User: The target is a bacterial Roadblock/LAMTOR2 domain-containing protein, or possibly one domain of it: MITDKKGEAAVSDIEQWANRITTSVDAQMAASVYYDEDSSTYVLRLAKGNRVLLFRLSEAQVQTREREEECEKTLRGKIKGLSS

The starting binder is this nanobody: QVQLQESGGGLVQAGGSLRLSCTTSGFTGQIQEVSWFRQAPGEEREFVGAISLFDGNTYYADSVKGRFTISRDNAKNTFYLQMNSLKTEDTAVYYCAAAPFVLIDHSIEGDYDYWGQGTQVTVSS

Here is the predicted structure of the unmutated complex.
Amino acid sequence: MITDKKGEAAVSDIEQWANRITTSVDAQMAASVYYDEDSSTYVLRLAKGNRVLLFRLSEAQVQTREREEECEKTLRGKIKGLSS
Amino acid sequence: QVQLQESGGGLVQAGGSLRLSCTTSGFTGQIQEVSWFRQAPGEEREFVGAISLFDGNTYYADSVKGRFTISRDNAKNTFYLQMNSLKTEDTAVYYCAAAPFVLIDHSIEGDYDYWGQGTQVTVSS
């Protein structure tokens, strides 16, 4: 699992996980993460030049060990979409 | 493939109002930003405004702030440009455009992947 923490406390863990993967694929790309209290989701922000791609991961996705591969596949797909 | 179609253009008197529509179809789940641009005869295309589909935030060119409003319908496949207090300077072909990304600078037409064919707005004095 990406984190065992909840809410805002998990943001740093998820951001570190996202940056580790993002920078390994495209050094010109930056990742940041914040917690959206209203939807109980983490908003991942991938940026390259003028383009920004935003997508959400749920608390359940990031806290469930069996779903880490799903989350990584999602992130890698977004990285590919933004890089092209 | 995403397809955009504008409608609602026409002739209107200065001081009047007009509402343009942009209907999106095709593989629309990837769109993250919709915008309006306009082009007067002999001019370069200029940014009018944009809406982020991620969070609903709107952005406007200074020349239209307070007069124009962008919104979307409940079905999320139609976007509106409400134009109030129209001036003869607003006469142009209006285009809707879409991108699969949120943009830092919304005014860069080259960053929009999908374009409609345009609808004419003519504001008479």

Where do they meet?

Model: The site centres on target residues Asn50 to Arg56, a loop running into a strand, with Val43 and the helical Gly81 and Leu82 nearby. The nanobody's CDR3 loop pairs backbone to backbone with this stretch and packs side chains against it, while Phe54 in CDR2 and Gln32 in CDR1 add further contacts. Numbering is sequential along each chain and follows no antibody scheme. All structures and binding effects described here come from computer prediction, not laboratory measurement.

User: With the starting nanobody as the current lead, what does F101I do?

Model: It is predicted to diminish binding sharply. Phe101 in CDR3 rests against target Arg51, Leu53, Gly81 and Leu82, bridging strand and helix. With isoleucine, no reliable binding arrangement emerges. The smaller, branched side chain probably cannot cover the same surface as the ring.

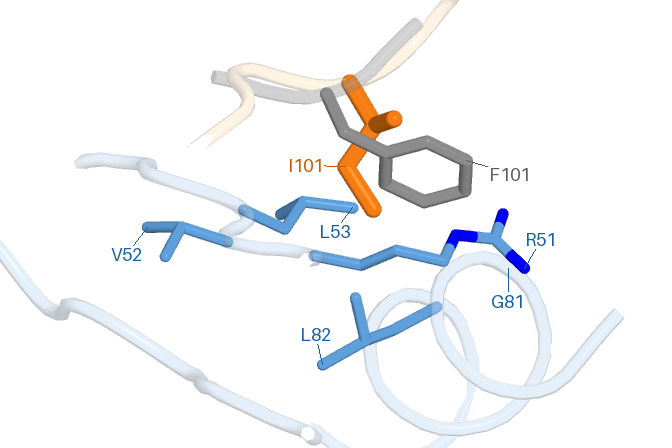
F101I is shown with the old side chain in gray, the new one in orange, and target Arg51, Val52, Leu53, Gly81 and Leu82 in blue. Dashes in these pictures mark polar contacts in a single prediction; only those that persist from model to model count as bonds in the text.

User: What about V102P, next door?

Model: This candidate is predicted to bind far more weakly. Binder Val102 shares a backbone hydrogen bond with target Val52, whereas the proline variant cannot be placed with confidence. Proline lacks an amide hydrogen and restricts the backbone, either of which could spoil pairing with a strand.

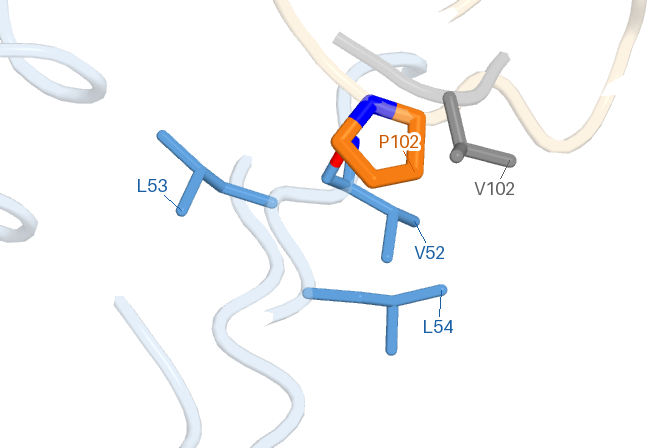
V102P is laid onto the earlier design's pose beside target Val52, Leu53 and Leu54.

User: How does Q32L in CDR1 fare?

Model: The edit is predicted to diminish binding. Binder Gln32 hydrogen-bonds to the backbone of target Leu54, and with leucine the docking becomes uncertain. A leucine side chain cannot make that bond, though losing a polar group might also affect how the binder's loops sit.

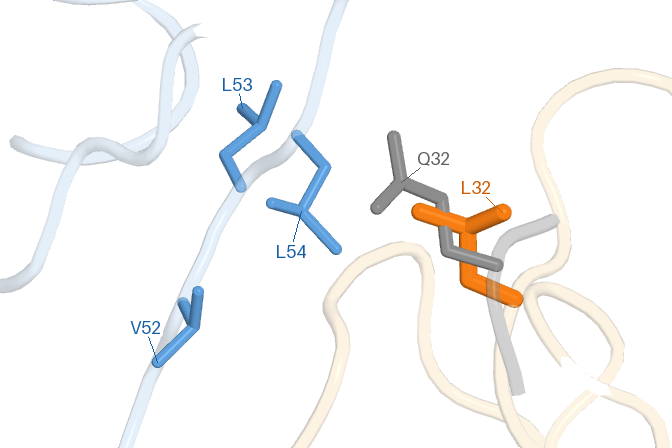
Q32L appears with target Val52, Leu53 and Leu54.

User: And F54W in CDR2?

Model: F54W is predicted to boost binding, and this candidate becomes the current lead. Binder Trp54 lies against the same target residues as phenylalanine did: Val43, Leu54, Phe55 and Arg56. Its larger ring system plausibly covers that mostly nonpolar patch more fully. The hydrogen bond from binder Gln32 disappears, so that bond seems dispensable here.

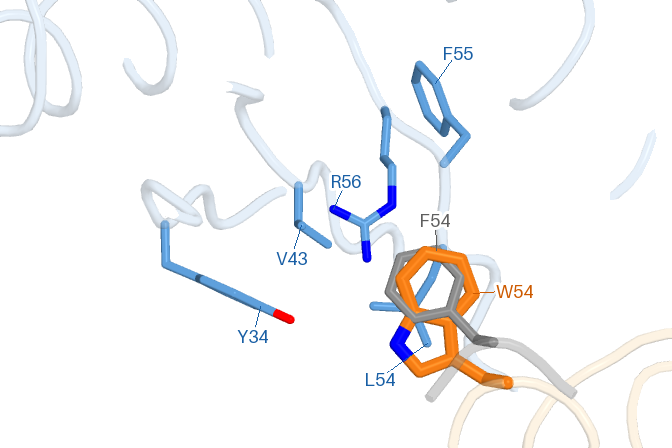
F54W is shown among target Tyr34, Val43, Leu54, Phe55 and Arg56.

User: Keeping Trp54, what happens with D105Y?

Model: The nanobody is predicted to bind much more weakly. Asp105 in CDR3 uses its backbone to hydrogen-bond with target Asn50, and the tyrosine version finds no dependable fit. Tyrosine has the same backbone atoms, so that contact alone does not explain the loss. Aspartate may help shape the loop.

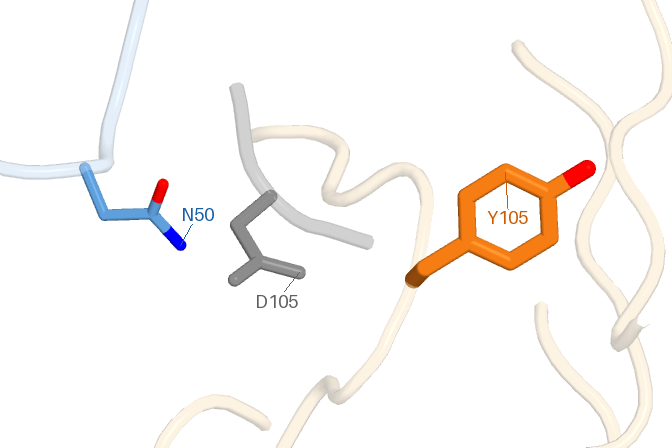
D105Y is overlaid on the earlier design's pose near target Asn50.

User: What does I104L do?

Model: It is predicted to diminish binding. Ile104 in CDR3 makes two hydrogen bonds through its backbone to target Asn50 and nestles against Asn50 and Val52. Leucine keeps all of these, so the contacts offer no explanation. Isoleucine branches closer to the backbone, which may better support an extended chain.

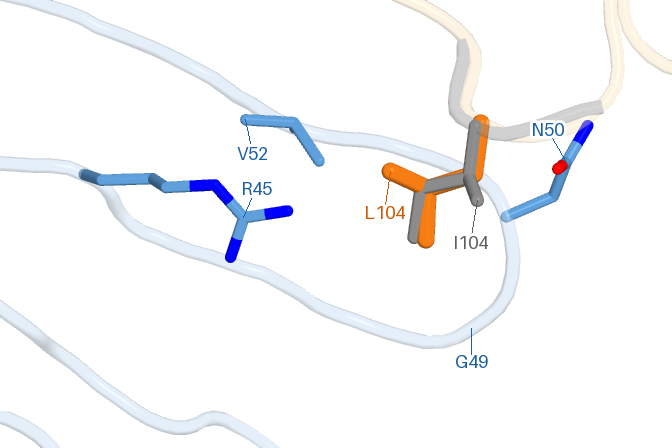
I104L appears beside target Arg45, Gly49, Asn50 and Val52.

User: How does F101L compare with the current lead?

Model: This candidate is predicted to bind far more weakly. The packing of binder Phe101 against target Arg51, Leu53, Gly81 and Leu82 gives way to an uncertain placement. Leucine and isoleucine are both hydrophobic, which suggests that this position also needs the ring's size or flatness.

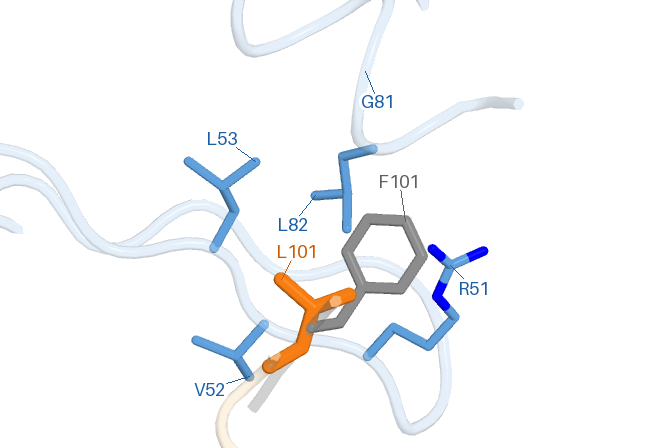
F101L is drawn with target Arg51, Val52, Leu53, Gly81 and Leu82.

User: What is the effect of E33T?

Model: E33T is predicted to boost binding, and it joins F54W in the current lead. Neither glutamate nor threonine at this CDR1 position touches the target consistently, so direct contacts do not account for the gain. Removing a charge or adding a strand-favoring residue might help settle the neighboring binder loops.

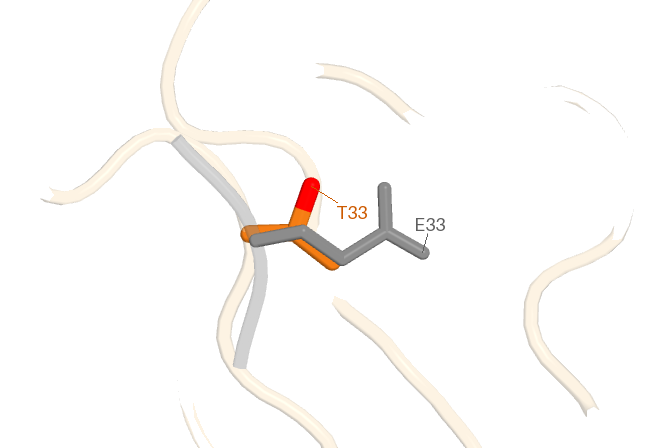
E33T is shown with no target residue close enough to be drawn.

User: On that background, what about D105T?

Model: The edit is predicted to diminish binding greatly. Binder Asp105 has its backbone bond to target Asn50, but with threonine the complex is no longer well defined. Since both a small polar residue and a large aromatic one fare poorly, aspartate's charge or particular geometry may be what matters.

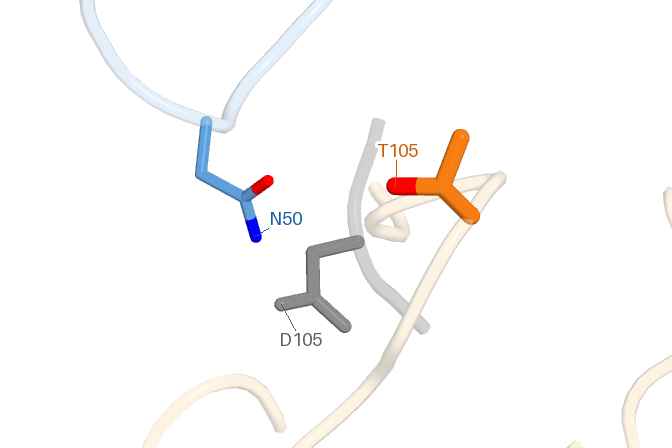
D105T is superimposed on the earlier design's pose next to target Asn50.

User: And D113W, further along CDR3?

Model: With D113W the nanobody is predicted to bind more tightly, making E33T/F54W/D113W the current lead. Binder Asp113 has no persistent target contact, while tryptophan just grazes target Arg51 and Ser84. It may add a little cover at the rim or support CDR3 itself, but such light contact leaves the cause uncertain.

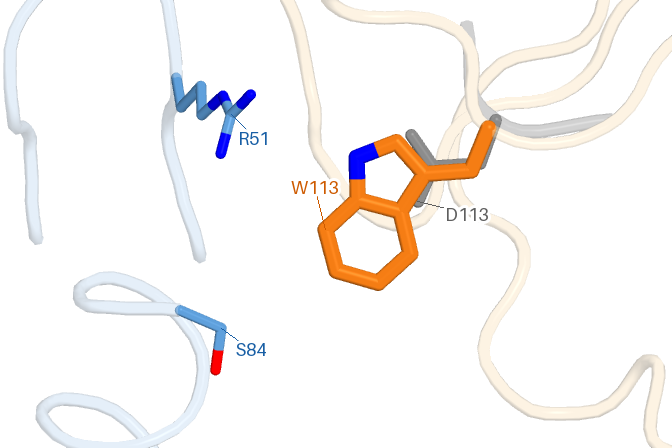
D113W appears with target Arg51 and Ser84.

User: What does L103Q do to this lead?

Model: It is predicted to diminish binding severely. Leu103 in CDR3 leans on target Arg51, and the glutamine variant has no trustworthy docking. Although arginine ends in a charge, its stem is hydrocarbon, and leucine probably suits that surface better than a polar amide does.

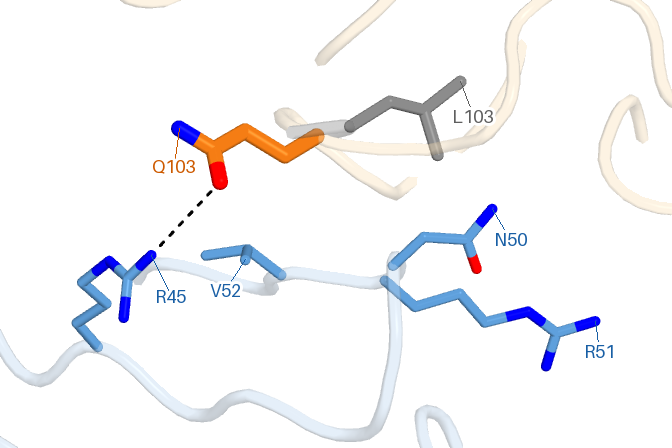
L103Q is shown near target Arg45, Asn50, Arg51 and Val52.

User: How about D111E?

Model: Binding is predicted to stay about the same, so the current lead stands. In that lead, Asp111 in CDR3 hydrogen-bonds to target Asn50 and forms a salt bridge with target Arg51. Glutamate keeps both and adds packing against Asn50, while binder Leu103 loses its contact with Arg51. The longer acid seems to do the same job, with the gain and loss perhaps cancelling.

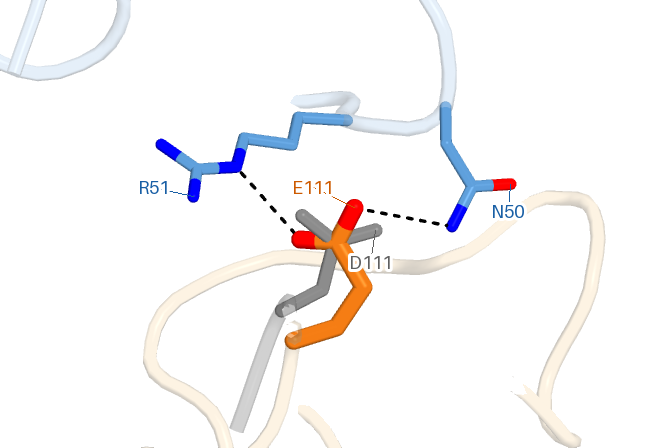
D111E is drawn beside target Asn50 and Arg51.

User: And D111P at the same position?

Model: That candidate is predicted to bind much more weakly. It cannot be positioned reliably, and a proline side chain can supply neither the hydrogen bond to target Asn50 nor the salt bridge to Arg51. Together with the glutamate result, this points to a need for an acid, although proline could also distort the loop.

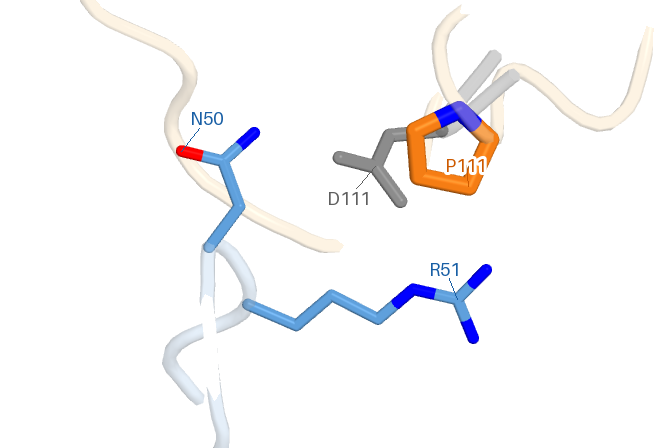
D111P is laid onto the earlier design's pose by target Asn50 and Arg51.

User: Back in CDR2, what does W54Q do?

Model: W54Q is predicted to diminish binding steeply. Where binder Trp54 spans target Val43, Leu54, Phe55 and Arg56, glutamine reaches only Leu54. Binder Val102 also loses the packing it has against that leucine in the current lead. A slim polar side chain appears to be a poor replacement for a broad ring on this patch.

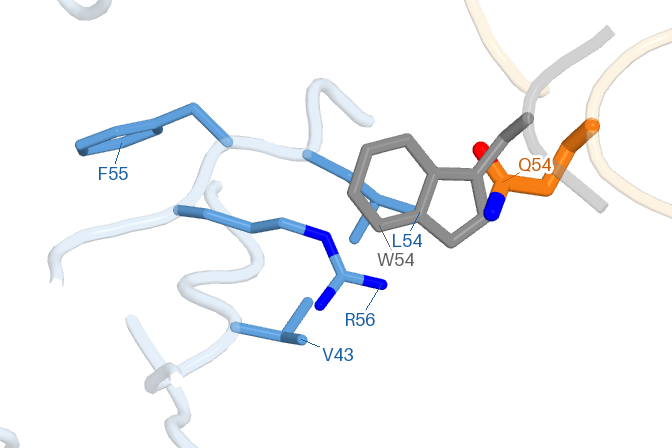
W54Q appears with target Val43, Leu54, Phe55 and Arg56.

User: What about W54F, restoring the starting residue?

Model: The nanobody is predicted to bind more weakly, though the drop is smaller than with glutamine. Binder Phe54 retains target Val43 and Leu54 but, in this background, misses Phe55 and Arg56. The order of tryptophan, then phenylalanine, then glutamine fits a preference for a large aromatic surface, and Trp54 stays.

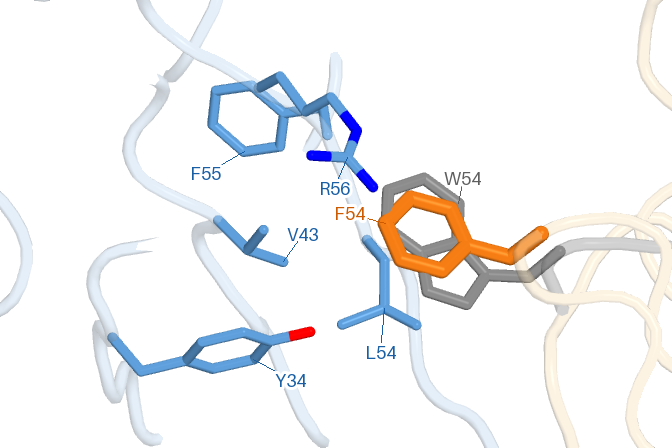
W54F is shown among target Tyr34, Val43, Leu54, Phe55 and Arg56.

User: How does I104L fare now that the binder carries Thr33 and Trp113?

Model: Here it is predicted to diminish binding greatly. Leucine again preserves both hydrogen bonds to target Asn50 and the packing against Asn50 and Val52, leaving the loss unexplained by contacts. Seeing a penalty in two backgrounds strengthens the inference that isoleucine's exact shape matters.

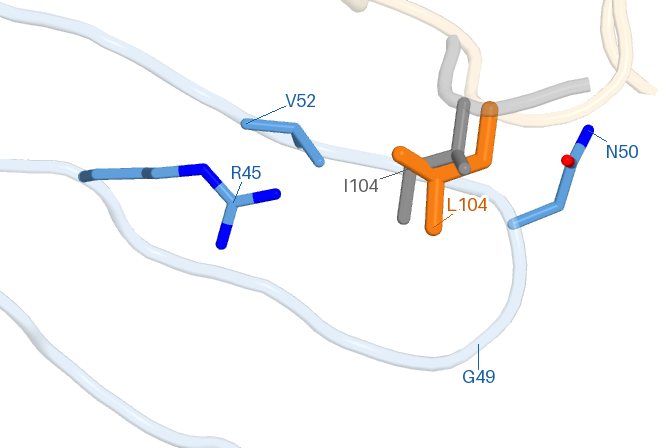
I104L is drawn with target Arg45, Gly49, Asn50 and Val52.

User: What happens with F101V?

Model: This candidate is predicted to bind far more weakly. In the current lead, Phe101 touches target Arg51, Leu53 and Leu82, while valine keeps only Arg51. It is probably too short to reach the two leucines, and like isoleucine and leucine it lacks a flat aromatic face.

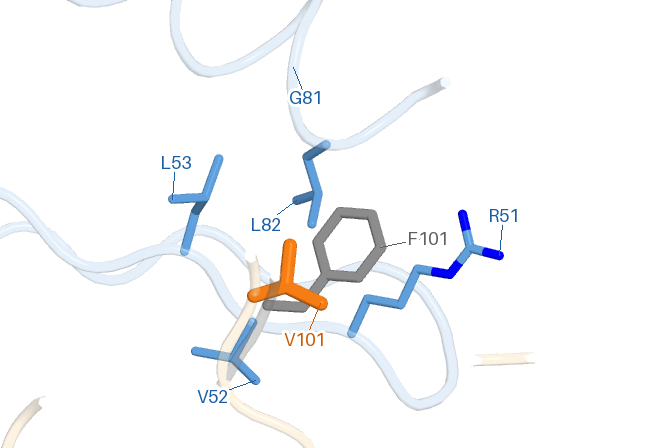
F101V appears beside target Arg51, Val52, Leu53, Gly81 and Leu82.

User: Which design comes out best overall?

Model: The E33T/F54W/D113W nanobody, which is predicted to bind far more tightly than the start and has a confidently modelled interface. Its sequence is: QVQLQESGGGLVQAGGSLRLSCTTSGFTGQIQTVSWFRQAPGEEREFVGAISLWDGNTYYADSVKGRFTISRDNAKNTFYLQMNSLKTEDTAVYYCAAAPFVLIDHSIEGDYWYWGQGTQVTVSS

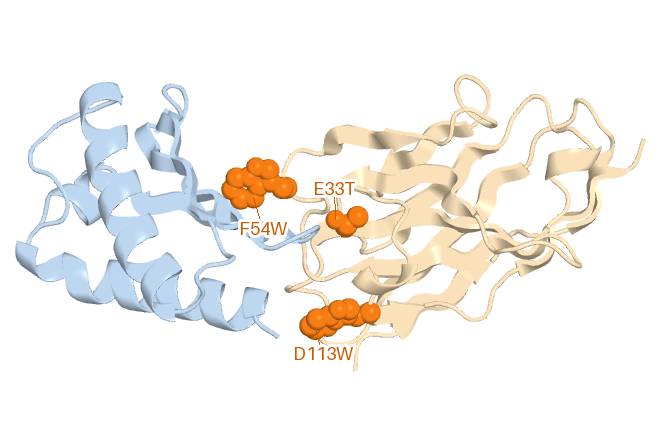
The whole complex shows the target in pale blue and the binder in pale orange, with the E33T/F54W/D113W side chains as orange spheres.

User: What does this target want from a binder?

Model: The predictions favor a CDR3 whose backbone pairs with the target, with binder Val102 bonding to target Val52, and binder Ile104 and Asp105 to target Asn50. Two aromatic residues flank that pairing. Binder Phe101 covers target Arg51, Leu53 and Leu82, while binder Trp54 covers target Val43, Leu54, Phe55 and Arg56. Target Arg51 is best met by both nonpolar packing from binder Leu103 and an acid at binder position 111, where aspartate and glutamate serve about equally. The binder's Thr33 and Trp113 are also favored, despite little or no direct contact.

On the binder, the predictions argue against replacing Phe101 with an aliphatic residue, shrinking Trp54, putting glutamine at 103, or introducing proline at 102 or 111. Leucine at 32 is disfavored in the starting background. They also favor keeping Ile104 and Asp105: even where a residue's hydrogen bonds run through its backbone, changing its side chain can cost a great deal of predicted binding.